The target is a Nif11-like leader peptide family natural product precursor from an unclassified Synechococcus.

Target sequence: MSLTAVIDFMRAVKITPLLGDQVKTARERASQRCQGGFDDEYLDQLVKLAEQAGYKISVKELRQVPGFLPVNDPN

Starting nanobody, with both chains numbered sequentially: QVQLQESGGGLVQAGGSLRLSCAASGYTSSIAFTGWYRQAPGKEREFVAAINRDGGTYYADSVKGRFTISRDNAKNTVYLQMNSLKPEDTAVYYCAADDFRGVPRTYWGQGTQVTVSS

Predicted starting complex, target first:
């Protein structure tokens, strides 16, 4: 429930290649589903990846940190 | 500490199949993600596939539908089944594992060569 866990997850995404590439793949799939590349399925995938990496985060918290949203995707 | 050992590489004709294995040893209970990267000479390392703790899988677009990642938990081994191989699949294939206990880190195998001839 804390932004600290989301920040730690964001750091992990940048420094661990498999987590990073899974997030990238999920984002690319979201881009194929909708213009802008953002939907609830993408956010749910991020929550699942975070939980498996040991970070307890929520969709609500992710929306507060735009680094994982399509708007913060590399373009 | 985690050690990863790849096997199963070799020379195969285009259209053929190979199965790579990545055996993990050491403190493997904290590994969250295991997967494969590949690197051809003069090119950057490329993500191939990943499998996570609950069995979910992710694939690069270039291999989706042709490659399948799977896991045998009893053997602590992850497999990459590569079907319909193309010359552009020629590369050294590396197993990687992400561990999030403490400071996040990634372990790498030494690599196994896959060569696809036409």
């Amino acid at each position: 429930m804390s932004l600290t866990a989301v920040i730690d997850f964001m750091r992990a995404v940048k420094i661990t290649p498999l987590l990073g590439d899974q997030v990238k793949t999920a984002r690319e799939r979201a881009s194929q589903r909708c213009q802008g590349g953002f939907d609830d399925e993408y956010l749910d995938q991020l929550v699942k990846l975070a939980e498996q990496a040991g970070y307890k985060i929520s969709v609500k918290e992710l929306r507060q940190v735009p680094g994982f949203l399509p708007v913060n995707d590399p373009n | 500490q985690v050690q990863l050992q790849e096997s199963g590489g070799g020379l195969v004709q285009a259209g053929g199949s190979l199965r790579l294995s990545c055996a993990a040893s050491g403190y493997t209970s904290s590994i969250a993600f295991t997967g494969w990267y590949r690197q051809a000479p003069g090119k950057e390392r490329e993500f191939v596939a990943a499998i996570n703790r609950d069995g979910g899988t992710y694939y690069a677009d270039s291999v989706k539908g042709r490659f399948t990642i799977s896991r045998d938990n009893a053997k602590n081994t992850v497999y990459l089944q590569m079907n319909s191989l193309k010359p552009e699949d020629t590369a050294v294939y590396y197993c990687a594992a992400d561990d999030f206990r403490g400071v996040p880190r990634t372990y790498w195998g030494q690599g196994t060569q896959v060569t696809v001839s036409s």

Every structure and effect described here is a prediction, and none rests on measured binding.

The first mutant pairs A32→H with T34→W in the binder's CDR1, where A32 grazes target Q52 and A53, and T34 grazes target L18. Together they shift predicted binding unfavorably from the starting baseline. H32 settles against target A53, W34 remains marginal, and binder F47 loses target L18. The cost cannot be assigned to either edit from this mutant alone.

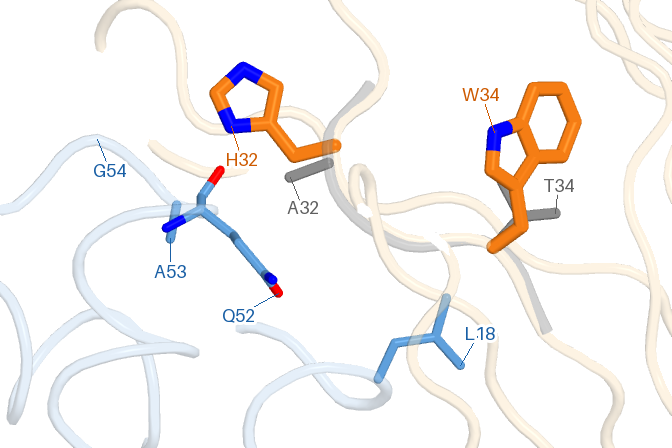
A32→H and T34→W near target L18, Q52, A53 and G54, with old side chains gray, new ones orange and target residues blue. Each close-up shows one of several predicted models, with close polar atoms joined by dashes; a bond that most other predictions lack is treated as absent in the text.

D98→E lengthens a CDR3 residue that lies against target T16 and L18 and hydrogen-bonds to the backbone of L18 and L19. This mutant should bind more avidly, and it becomes the baseline. E98 keeps those interactions and adds target P17, while binder D61 gains a salt bridge to target R29. The extra methylene probably improves packing while leaving the carboxylate within reach of the backbone.

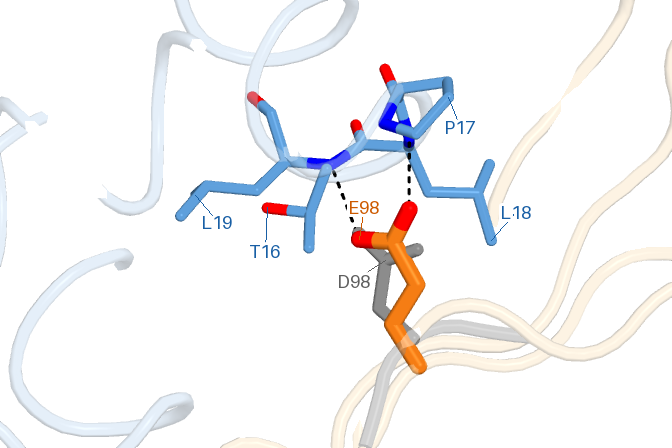
D98→E beside target T16, P17, L18 and L19.

F100→R replaces a CDR3 ring resting on target A12, T16, L19 and A53. The mutant likely ranks alongside the baseline as a binder, and F100 stays. R100 only skims target Q52, A53 and G54. The contacts do not explain why giving up the ring's packing costs so little.

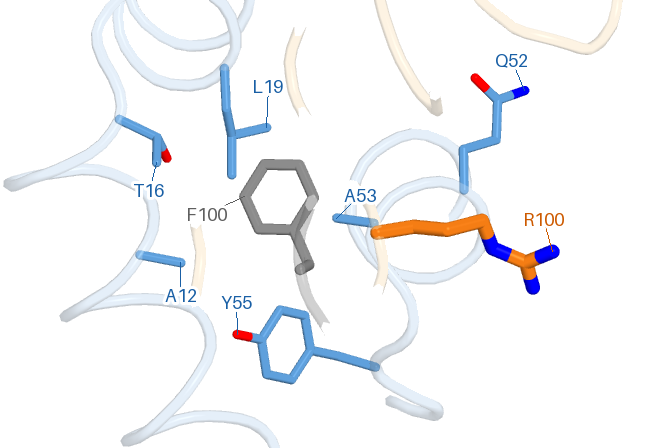
F100→R with target A12, T16, L19, Q52, A53 and Y55.

G35→N and A50→T enlarge two small binder residues: G35 in CDR1 just reaches target L18, and A50 in CDR2 meets target Q22. The pair yields a much looser predicted binder and is dropped. No reliable complex emerges, so crowding at either site is only a possibility.

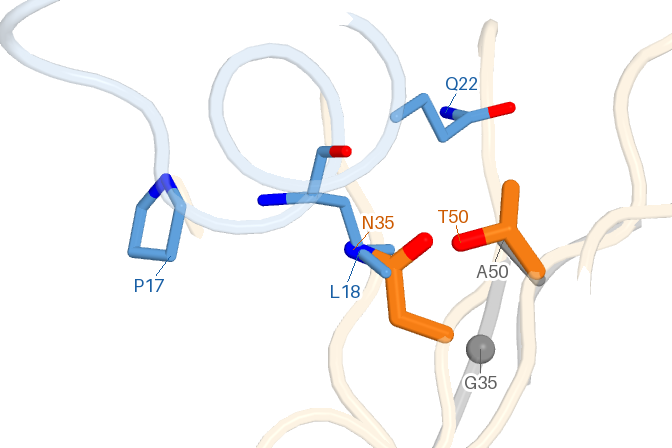
A50→T and G35→N overlaid on the baseline pose, near target P17, L18 and Q22.

A96→P and E98→Y alter CDR3, where A96 touches target L18 and E98 holds the T16 to L19 stretch. Were the binder to take on both, the expected result would be a large loss of binding. The mutant's placement is uncertain. Proline could distort the loop's base and tyrosine removes the backbone-binding carboxylate, but their effects cannot be separated.

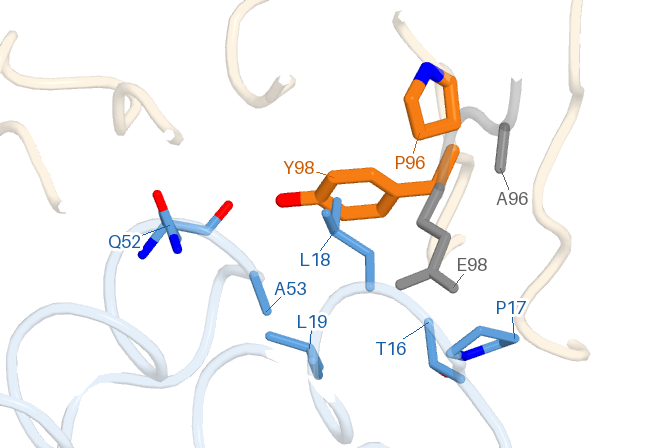
E98→Y and A96→P with target T16, P17, L18, L19, Q52 and A53.

G35→D changes only the binder glycine lying close to target L18. The mutant is predicted to associate far less readily than the baseline, with no dependable docking. Given the earlier asparagine mutant, a plausible reading is that L18 needs the space glycine leaves, and a charge beside it would add a further penalty.

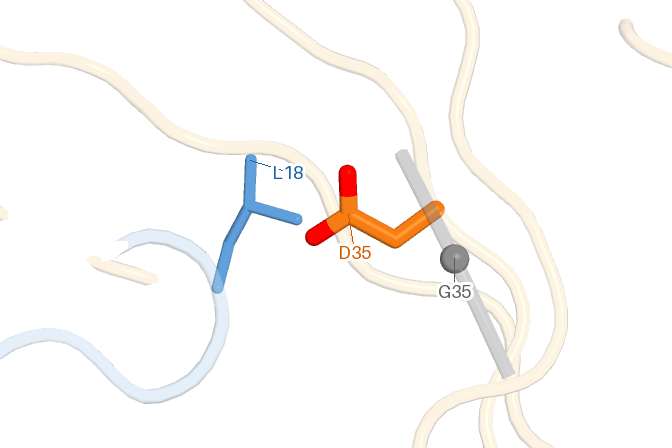
G35→D next to target L18.

A32→H now appears alone, replacing the binder alanine at the edge of target Q52 and A53. It shifts modelled binding unfavorably, so it needs no help from T34→W to do harm. H32 again leans on target A53, but binder F33 loses target L49 and binder K64 loses target R29. The larger side chain may nudge its neighbor F33 out of place.

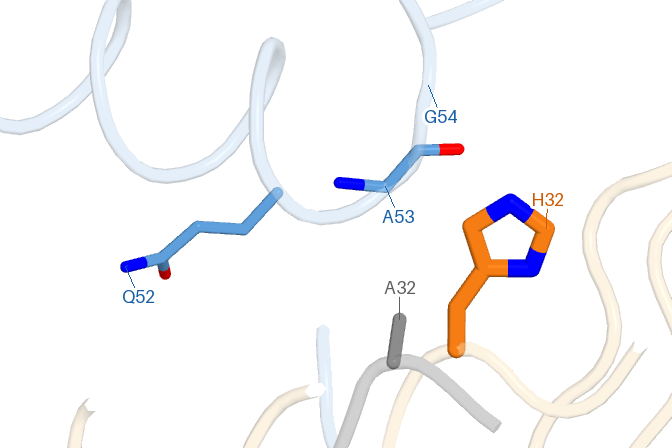
A32→H beside target Q52, A53 and G54.

The next mutant combines G35→A, A50→S and D54→N. Binder G35 and A50 adjoin target L18 and Q22 respectively, while D54 in CDR2 forms a salt bridge with target K48 and hydrogen-bonds to target Q52. It should bind far less avidly than the baseline, and it finds no convincing pose. No edit is isolated, though position 35 is suspect because each replacement there accompanies a steep drop.

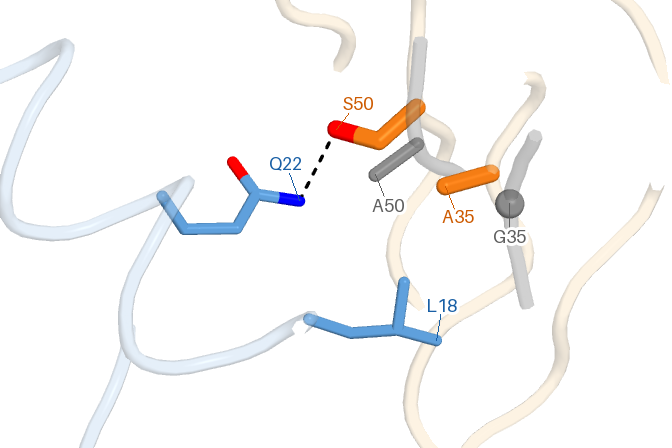
A50→S and G35→A near target L18 and Q22.

R105→F swaps a CDR3 arginine that only brushes target T16. The mutant likely ranks far below the baseline as a binder, and its binding geometry is unresolved. So slight a contact does not account for this; the aromatic ring may instead disturb the loop's conformation.

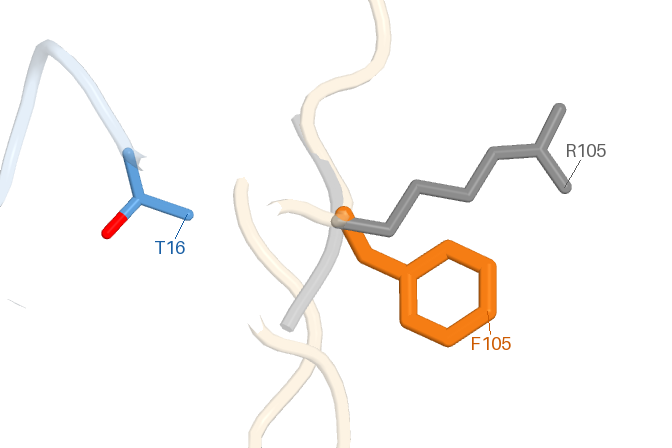
R105→F overlaid on the baseline pose, near target T16.

A97→P changes a CDR3 alanine in faint contact with target L18. It yields a much weaker predicted binder, without a trustworthy pose. Proline restricts the backbone and removes an amide hydrogen, which could misplace the adjacent binder residues A96 and E98.

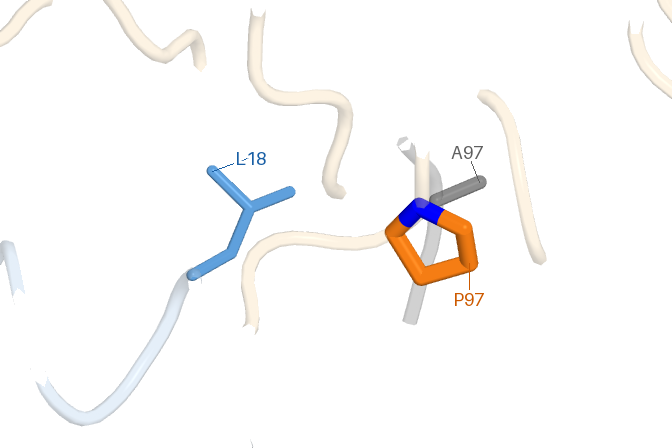
A97→P overlaid on the baseline pose, near target L18.

A32→S comes with N52→F. Binder A32 borders target Q52 and A53, and N52 in CDR2 hydrogen-bonds to target Q22 and Q52. Adopting both would bring a predicted loss of binding, so the baseline stands. S32 remains peripheral, while F52 covers target Q22, L49 and Q52 without hydrogen bonds. Binder F33 and Y58 lose target L49, and A50 loses target Q22. The ring may be displacing useful neighbors, although the serine could contribute.

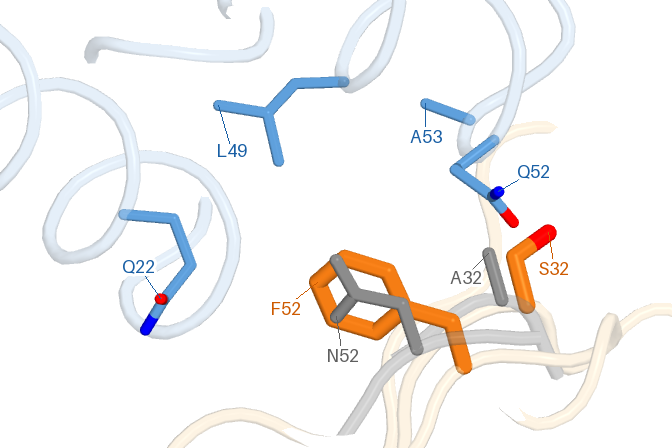
N52→F and A32→S with target Q22, L49, Q52 and A53.

E98→L removes the binder carboxylate that engages the backbone of target L18 and L19. The mutant is expected to associate far less readily than the baseline. L98 still touches target T16, L18 and L19, but the hydrogen bonds vanish, as do binder D61's salt bridge and F100's contact with target A12. Backbone amides near the start of a helix often need an acceptor, which aspartate and glutamate supply and leucine cannot.

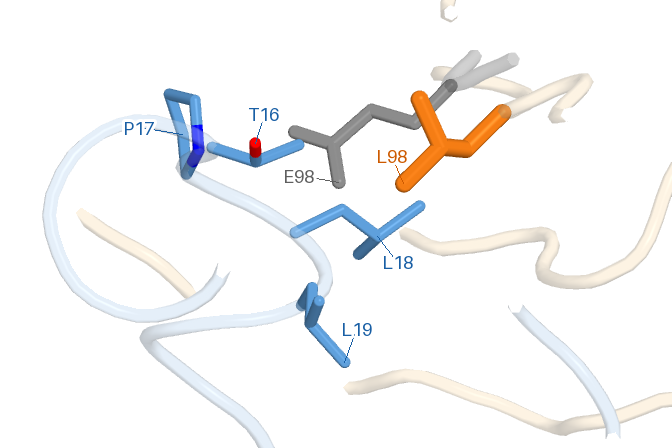
E98→L beside target T16, P17, L18 and L19.

N52→D, R53→S and D54→G rework CDR2. Binder N52 hydrogen-bonds to target Q22 and Q52, R53 skims Q52, and D54 engages target K48 and Q52. The trio shifts predicted binding favorably and becomes the baseline. Binder D52 rests on target Q52, which now hydrogen-bonds to S53 and the G54 backbone. A compact, polar loop may fit this glutamine well enough to offset the lost K48 salt bridge, but the credit belongs to the set.

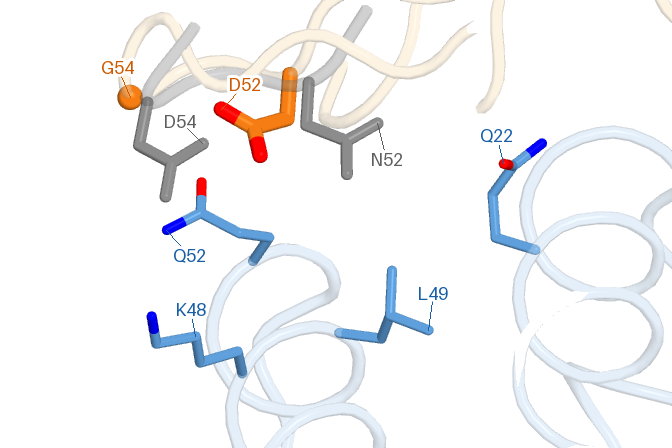
N52→D and D54→G with target Q22, K48, L49 and Q52.

F33→L, D52→I and G54→T arrive together. In CDR1, F33 spans target L18, L19, L49, Q52 and A53, while binder D52 and G54 meet target Q52. The mutant should bind less avidly and is set aside. L33 retains only target L18 and L19. I52 still touches target Q52, which gains a hydrogen bond from binder Y58 but loses those from positions 53 and 54. Leucine's shorter reach and the loosened CDR2 are both plausible causes.

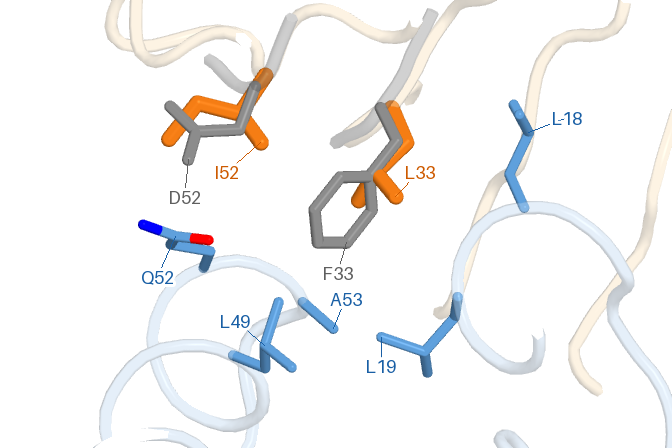
F33→L and D52→I with target L18, L19, L49, Q52 and A53.

T34→M and R105→K replace binder residues that graze target L18 and T16 respectively. The mutant likely ranks above the baseline as a binder and takes its place. Both new side chains remain marginal. Elsewhere, binder F33 and A50 gain target Q22, F47 loses target L18 and Q22, and the backbone hydrogen bond to target Q52 moves from binder G54 to S53. The benefit seems indirect, and neither edit can claim it alone.

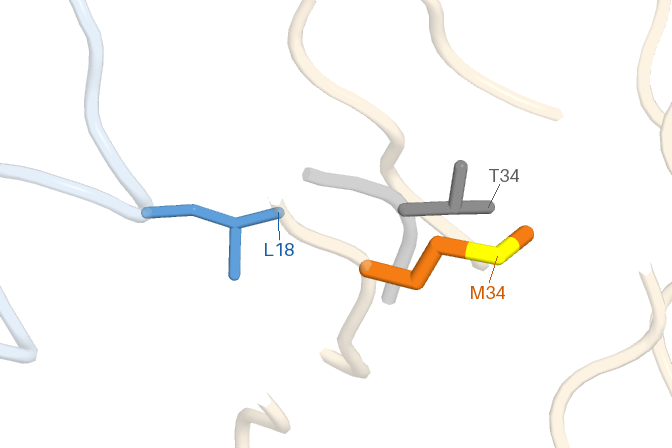
T34→M near target L18.

D52→L replaces the binder aspartate lying against target L49 and Q52. It yields a looser predicted binder and is not kept. L52 retains only target Q52. Binder F47 recovers target L18 and Q22, but F33 loses Q22 and L49, and A50 loses Q22. Consistent with the phenylalanine and isoleucine mutants, this position appears to prefer a small polar side chain.

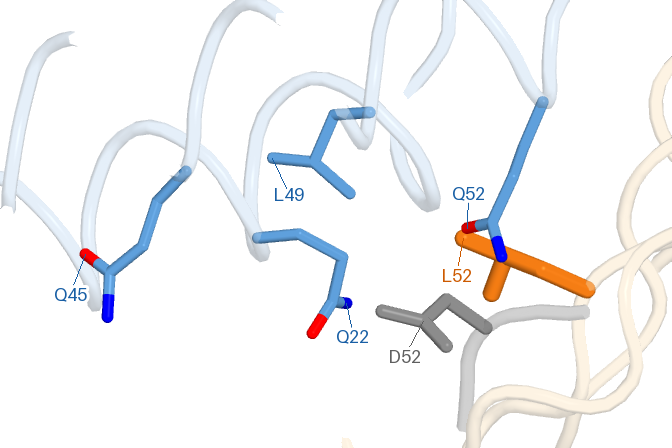
D52→L with target Q22, Q45, L49 and Q52.

The best design carries T34→M, N52→D, R53→S, D54→G, D98→E and R105→K. It has a confidently modelled interface and is predicted to bind far better than the start.

Final sequence: QVQLQESGGGLVQAGGSLRLSCAASGYTSSIAFMGWYRQAPGKEREFVAAIDSGGGTYYADSVKGRFTISRDNAKNTVYLQMNSLKPEDTAVYYCAAEDFRGVPKTYWGQGTQVTVSS

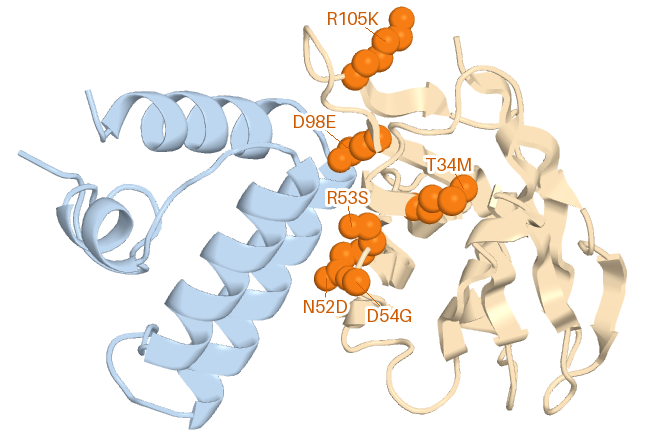
The final complex, with the target pale blue, the binder pale orange and side chains that differ from the start as orange spheres.

The predictions favor a binder built around target T16 to L19. This stretch wants a carboxylate at binder position 98, preferably glutamate, to bond with its backbone. Framework Y37 also hydrogen-bonds there and to target D21, while binder A96 packs against L18, and T106 and W108 against P17, though Y37, T106 and W108 are never varied. Binder F33 links target L18 and L19 to L49, Q52 and A53, which argues for keeping its ring. F100 covers a neighboring patch, yet arginine does about as well. Around target Q52, the favored CDR2 is small and polar, with D52, S53 and G54.

The models also favor keeping binder G35 and A97 and a basic residue at 105, despite their slight contacts, with M34 and K105 supported only as a pair. They disfavor histidine at 32, bulky hydrophobic residues at 52, loss of the acid at 98, proline at the base of CDR3 and phenylalanine at 105.